# Side-chain swaps in a minibinder against a putative secreted protein

The target was a putative secreted protein from Bilateria, possibly a single domain of it: MLPVMYAICLDLRLLATRCEAGAPGPLLEKAAECLMGCFRVCAADNRSADKDTKRLGMLLLVNQLFKVYFRINKLHLCKPLIRAIESSSFRDHFPLAQQITYKYFSFIYKIIN

The starting design was a 77-residue minibinder: MDKEIEKRLKELAEKLAEELEEIAESGNPEKVEEAFEFFGQDFLEILRKSKPDTEQRLKILQFFLEIGETILDRFFR

Predicted structure:
Amino acid sequence: MLPVMYAICLDLRLLATRCEAGAPGPLLEKAAECLMGCFRVCAADNRSADKDTKRLGMLLLVNQLFKVYFRINKLHLCKPLIRAIESSSFRDHFPLAQQITYKYFSFIYKIIN
Amino acid sequence: MDKEIEKRLKELAEKLAEELEEIAESGNPEKVEEAFEFFGQDFLEILRKSKPDTEQRLKILQFFLEIGETILDRFFR
């Protein structure tokens, strides 16, 4: 269920990015809302049979949210996402590709801000 | 933004992207921290010299977003 929802939100982000390449608009805003909704579901679920299963999706969503928030200039919303990831005790369980992508965006964010 | 500063940012981004691409292909995570350490040193020097205002900082962020979507998403999705 969650992977299907994520795939839809990803497609919406990609389409909104193409349609609003010159200036951010309502489609990118909606993509951010959908991605944040998915993120909240992953972060709030502490009752899974394996407590880390749904939370393993958090980093992928954070990386997508960076891409939207950088485009729509809502940089202040990135800080709670960074705090959530860096406070996580299962940080090494995320796939390496997701970790490198996170380092790229979070590092640039921290240096600029 | 000064054309010289833009050139240096472009060179820096291309260097980082090449190192990250090599790390992704090799699967060697140990070089990730070193790559970002060198990137950070050069990036901070550019910012110290250019002293970008808020609008210029956003443009720099969006420049690195484009690089990430071009290179990192291909190899790090």

The site was mostly helical. It offered a hydrophobic surface, including the target's F70, L75, I100, Y104, F107, I108, I111 and I112, along with the basic residues R13, K67, R71 and K103. The binder met it mainly with its second and third helices.

All structures and binding effects here were computed, and none was measured. Each variant was made from, and compared with, the best design so far, called the template. Swaps always refer to the binder.

## L61K and L72W

In helix 3, L61 lay against the target's F70, L75, I108 and I112, and L72 touched target Y104. With both swaps made, the binder was predicted to bind far worse. No reliable bound structure emerged. A charge among hydrophobic neighbors could have been costly, as could tryptophan's bulk, but the two were not separated.

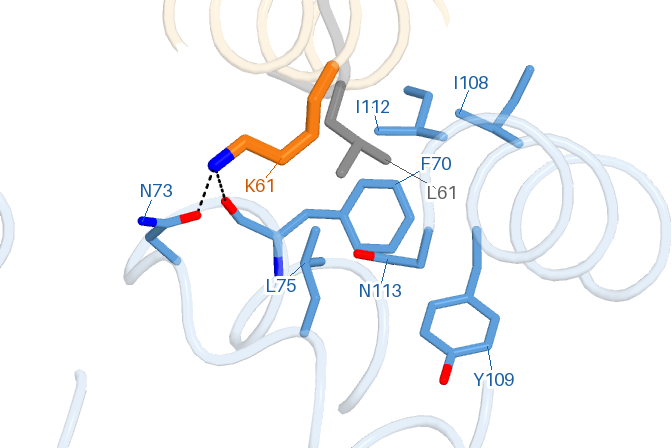
L61K is shown with target F70, L75, I108 and I112, with the old side chain gray, the new one orange and target residues blue. Only one of the repeated predictions is pictured each time, with dashes for its possible hydrogen bonds; the discussion ignores those that don't recur across predictions.

## E69Y

E69, in helix 3, formed salt bridges with target R13 and R71 and touched target K67. The predicted effect of E69Y on binding was a reduction, and the binder could not be placed with confidence. Tyrosine probably suited these basic neighbors poorly because it lacked the negative charge.

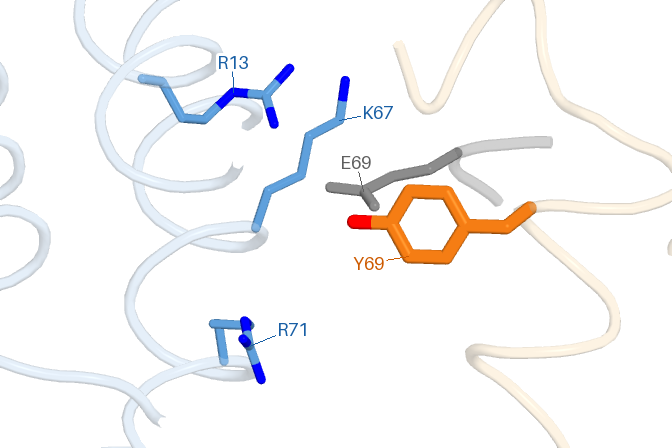
E69Y is shown with target R13, K67 and R71.

## E69Q

This swap replaced the same salt-bridging glutamate with its neutral amide. With E69Q, predicted binding weakened sharply, again without a trustworthy complex. Glutamine has nearly the shape of glutamate, so the result pointed to charge as the missing property.

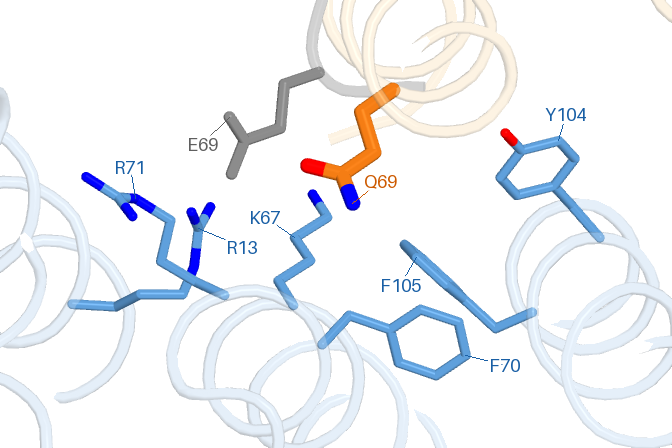
E69Q is shown with target R13, K67 and R71.

## A24Y and E34A

Neither A24 in helix 1 nor E34 in helix 2 had lasting contact with the target. Given both swaps, the binder was expected to bind better, and this variant became the template. Y24 reached target L96, A97 and I100, while A34 stayed out of contact. The ring may have helped by covering more hydrophobic surface, although neither swap was tried alone.

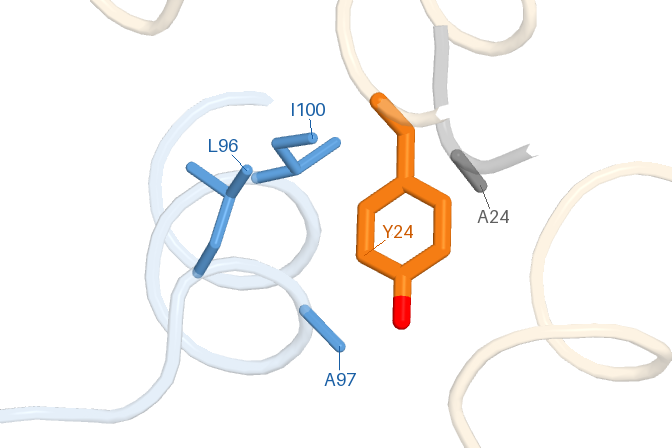
A24Y is shown with target L96, A97 and I100.

## L20V and Y24V

In helix 1, L20 touched target I100, and Y24 covered target L96, A97 and I100. The computed effect of the two swaps was a large reduction in binding, with no dependable binding mode. Valine is shorter than either residue and less at home in a helix, so lost reach and a less stable helix were both plausible causes.

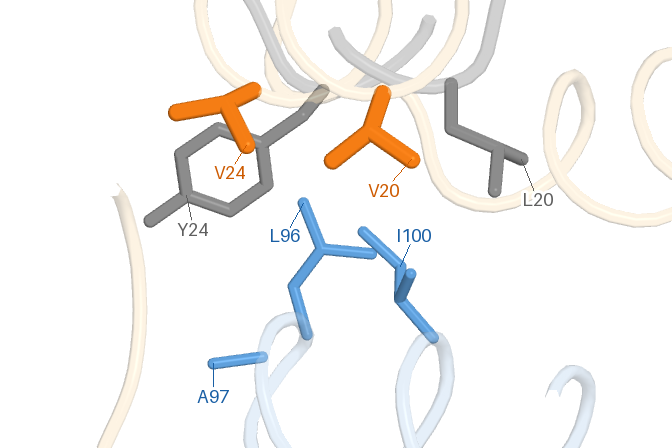
L20V and Y24V are shown with target L96, A97 and I100.

## R57I

R57, in helix 3, leaned on target I112 and hydrogen-bonded to its backbone. With R57I, modelled binding weakened. Isoleucine still touched I112, but the hydrogen bond was gone, and the binder's I60 lost its contact with that residue. A purely hydrophobic side chain may have been a poor match beside this polar backbone.

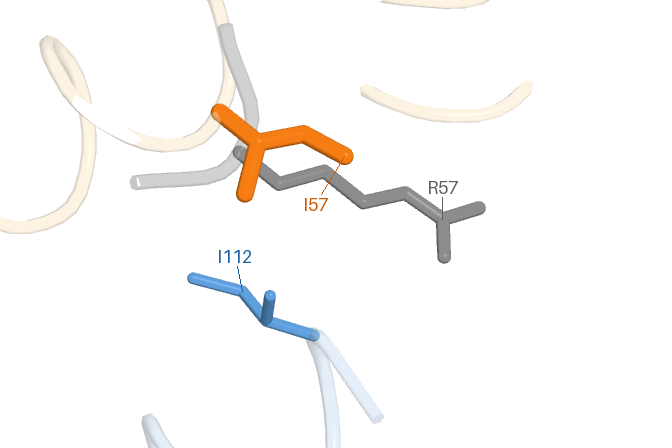
R57I is shown with target I112.

## L65M and R77P

L65, in helix 3, sat among target K67, F70, R71 and F105, while the terminal R77 touched target L10. With these swaps, the binder was predicted to bind worse. M65 kept only F70 and F105, and the binder's Q62 lost a hydrogen bond to the F70 backbone. P77 retained L10 and gained a backbone hydrogen bond with target R13. The losses around position 65 perhaps outweighed that gain, though either swap could have been responsible.

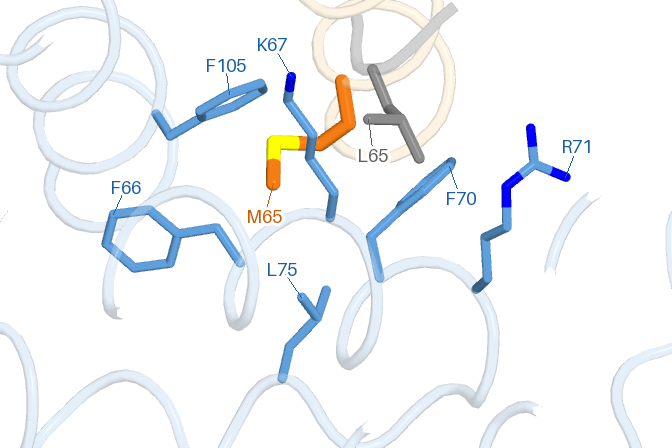
L65M is shown with target K67, F70, R71 and F105.

## R57T, L65D and E69D

All three swaps fell in helix 3. R57 had hydrogen-bonded to the backbone of target I112, L65 had touched target K67, F70, R71 and F105, and E69 had paired with target R13 and R71. Judged against the template, the predicted effect was an improvement, and all three were carried forward.

Both aspartates formed salt bridges with K67. D65 also made a backbone hydrogen bond with it and stayed against F70, while T57 touched I112 without a hydrogen bond. Elsewhere, the binder's I71 gained target Y104 and its F76 gained target R13 and N63, while its Y24, L58 and I60 each lost a contact. Surrounding the lysine with negative charge was a plausible benefit, but no single swap could be credited.

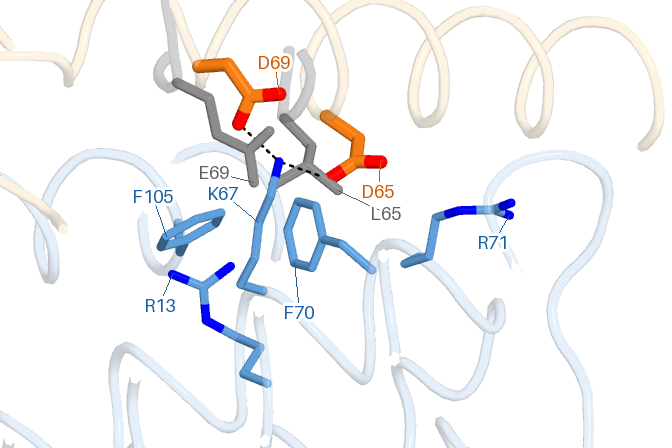
L65D and E69D are shown with target R13, K67, F70, R71 and F105.

## D69Q

D69 formed a salt bridge with target K67. With D69Q, computed binding weakened greatly. Glutamine still touched K67 but could not pair with its charge. The binder's D65 gained a salt bridge with target R71 and lost its backbone hydrogen bond with K67. Together with the earlier swaps here, this suggested that position 69 needed an acid even with another nearby.

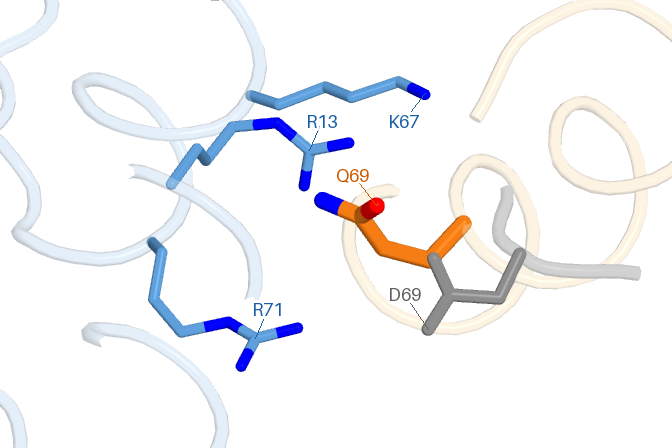
D69Q is shown with target R13, K67 and R71.

## L61I

In this template, L61 touched target L75 and I112. With isoleucine in its place, the binder was expected to bind better, and the variant became the template. I61 kept both contacts and added target F70. The binder's F39, L47 and D65 gained target F107, I111 and R71 respectively, while its T57 lost I112. Isoleucine branches closer to the backbone, which may have fitted this hydrophobic patch more snugly.

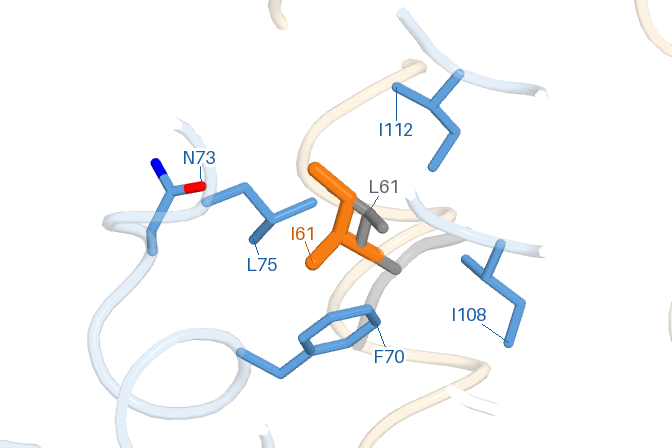
L61I is shown with target F70, L75 and I112.

## A35V and D65M

A35, in helix 2, had no persistent target contact. D65 held target K67 through a salt bridge and a backbone hydrogen bond, and touched target F70 and R71. The modelled effect of the pair was a large reduction in binding, leaving the binder's placement uncertain. Removing the acid was the likelier cause, though this variant could not clear A35V.

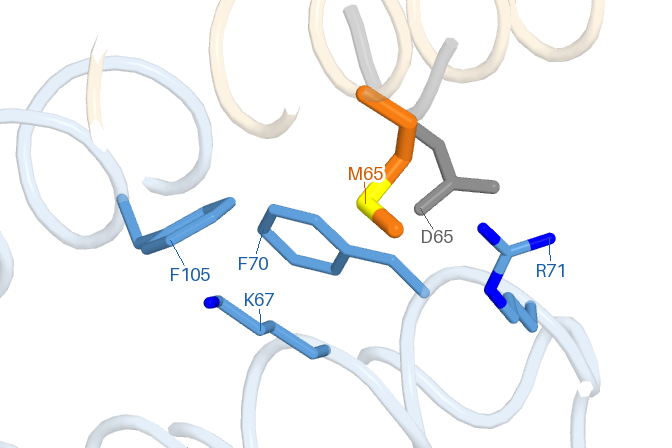
D65M is shown with target K67, F70 and R71.

## E33D, D42K and G68S

In helix 2, E33 formed a salt bridge with target K103, and D42 made no regular contact. G68, in helix 3, had a backbone hydrogen bond with target Y104. With these swaps, predicted binding held about steady, and the template was retained.

D33 preserved the salt bridge, and K42 stayed clear of the target. S68 hydrogen-bonded to target K67 and touched Y104 and F105. The binder's Y24 regained target L96, A97 and I100, while its L16, P29 and F36 each lost a contact. Gains and losses may simply have cancelled.

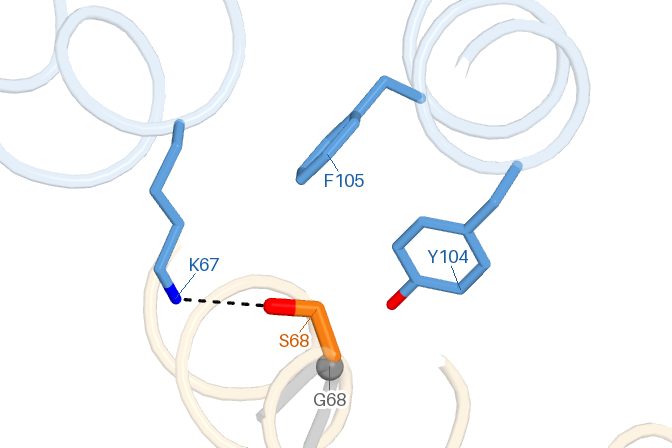
G68S is shown with target K67, Y104 and F105.

## L44D and F76L

L44, in helix 2, touched target I111. F76, in the C-terminal loop, nestled among target R13, N63, Q64, K67, T101 and F105. With both swaps, the binder was predicted to bind worse. L76 only grazed T101, and D44 set a charge against I111. Either the lost ring or the mismatched acid could have explained the decline.

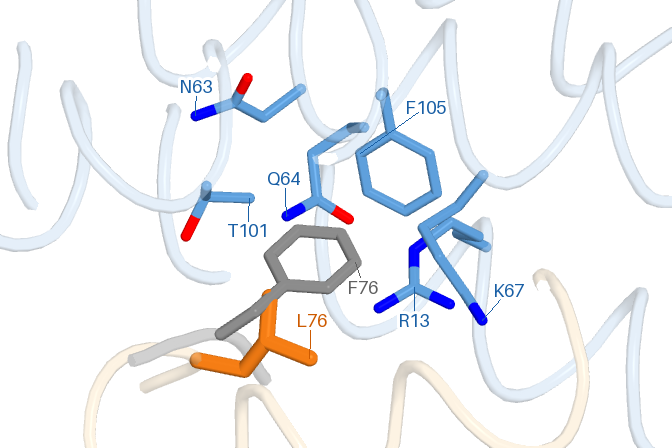
F76L is shown with target R13, N63, Q64, K67, T101 and F105.

## D65M

Here D65, which paired with target K67 and touched target F70 and R71, was swapped alone. The computed effect on binding was a large reduction, and no convincing complex formed. This swap therefore sufficed without A35V. Leucine had served here in earlier templates, so the dependence on an acid probably belonged to the arrangement that included D69.

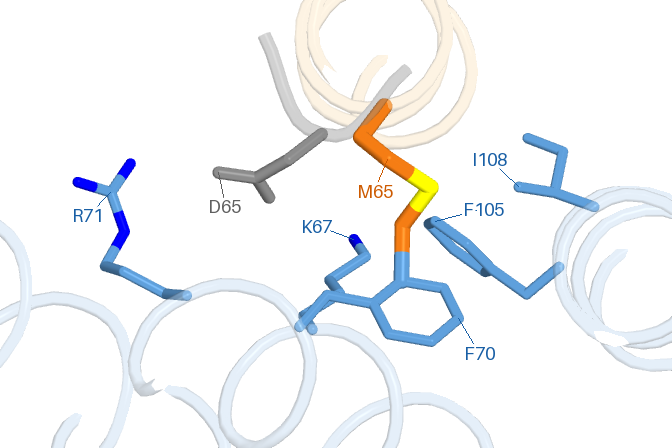
D65M is shown with target K67, F70, R71 and F105.

## F36M, L47F and F64L

In helix 2, F36 spanned target I100, K103, Y104 and F107, and L47 touched target I111. F64, in helix 3, rested against target Y104 and I108 and made a backbone hydrogen bond with Y104. With the three swaps, predicted binding weakened greatly.

M36 kept only Y104 and F107, F47 had no lasting contact, and L64 kept I108 and the hydrogen bond. The binder's F43 also lost target I108 and I112. Removing two rings probably loosened the hydrophobic center, although L47F could have contributed.

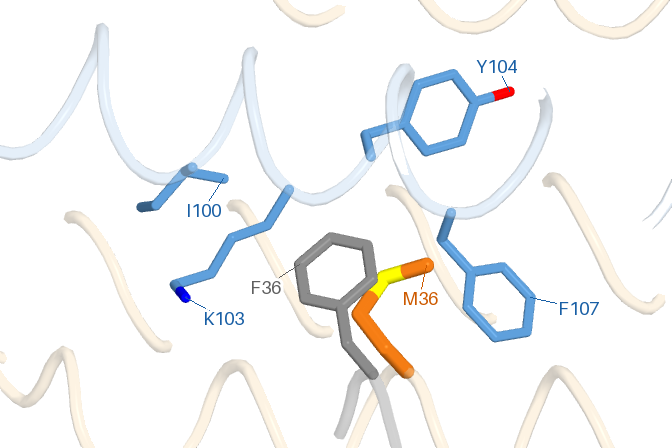
F36M is shown with target I100, K103, Y104 and F107.

## L47I

L47 lay against target I111. With isoleucine there, the binder was expected to bind worse. I47 made only a glancing contact with I111, so the same exchange that helped at position 61 seemed to cost reach here.

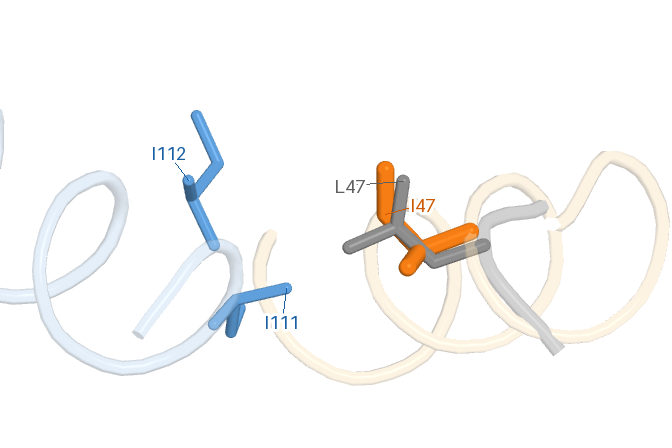
L47I is shown with target I111 and I112.

## The final design

The best design overall carried A24Y, E34A, R57T, L61I, L65D and E69D: MDKEIEKRLKELAEKLAEELEEIYESGNPEKVEAAFEFFGQDFLEILRKSKPDTEQTLKIIQFFDEIGDTILDRFFR

It was predicted to bind far better than the starting design, with a confidently modelled interface. Y24 and T57 made no steady target contact in that model, so their contribution remained unclear.

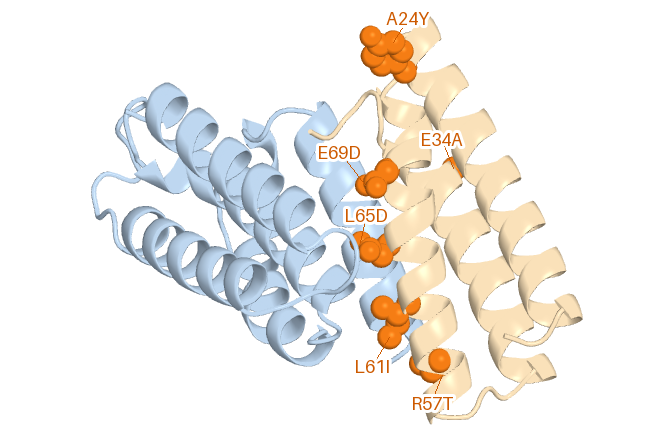
The final complex is shown with the target pale blue, the binder pale orange and side chains that differ from the start as orange spheres.

## What this target wants from a binder

The predictions favored a broad hydrophobic face, with binder F36, F39, F43 and F64 covering the target helix from I100 to I112. Among the aliphatic residues, they preferred isoleucine at binder position 61, against target F70, L75 and I112, and leucine at 47, against target I111. They also favored acids at binder positions 65 and 69, beside target K67. Either acid at 33 kept the salt bridge to target K103.

The clearest thing to avoid was neutralizing position 69, or position 65 once both were aspartates. Isoleucine at 47 or 57 also lowered predicted binding. Less certainly, because those swaps came in groups, the predictions argued against charges at 44 and 61, against valines at 20 and 24, and against giving up the rings at 36, 64 and 76.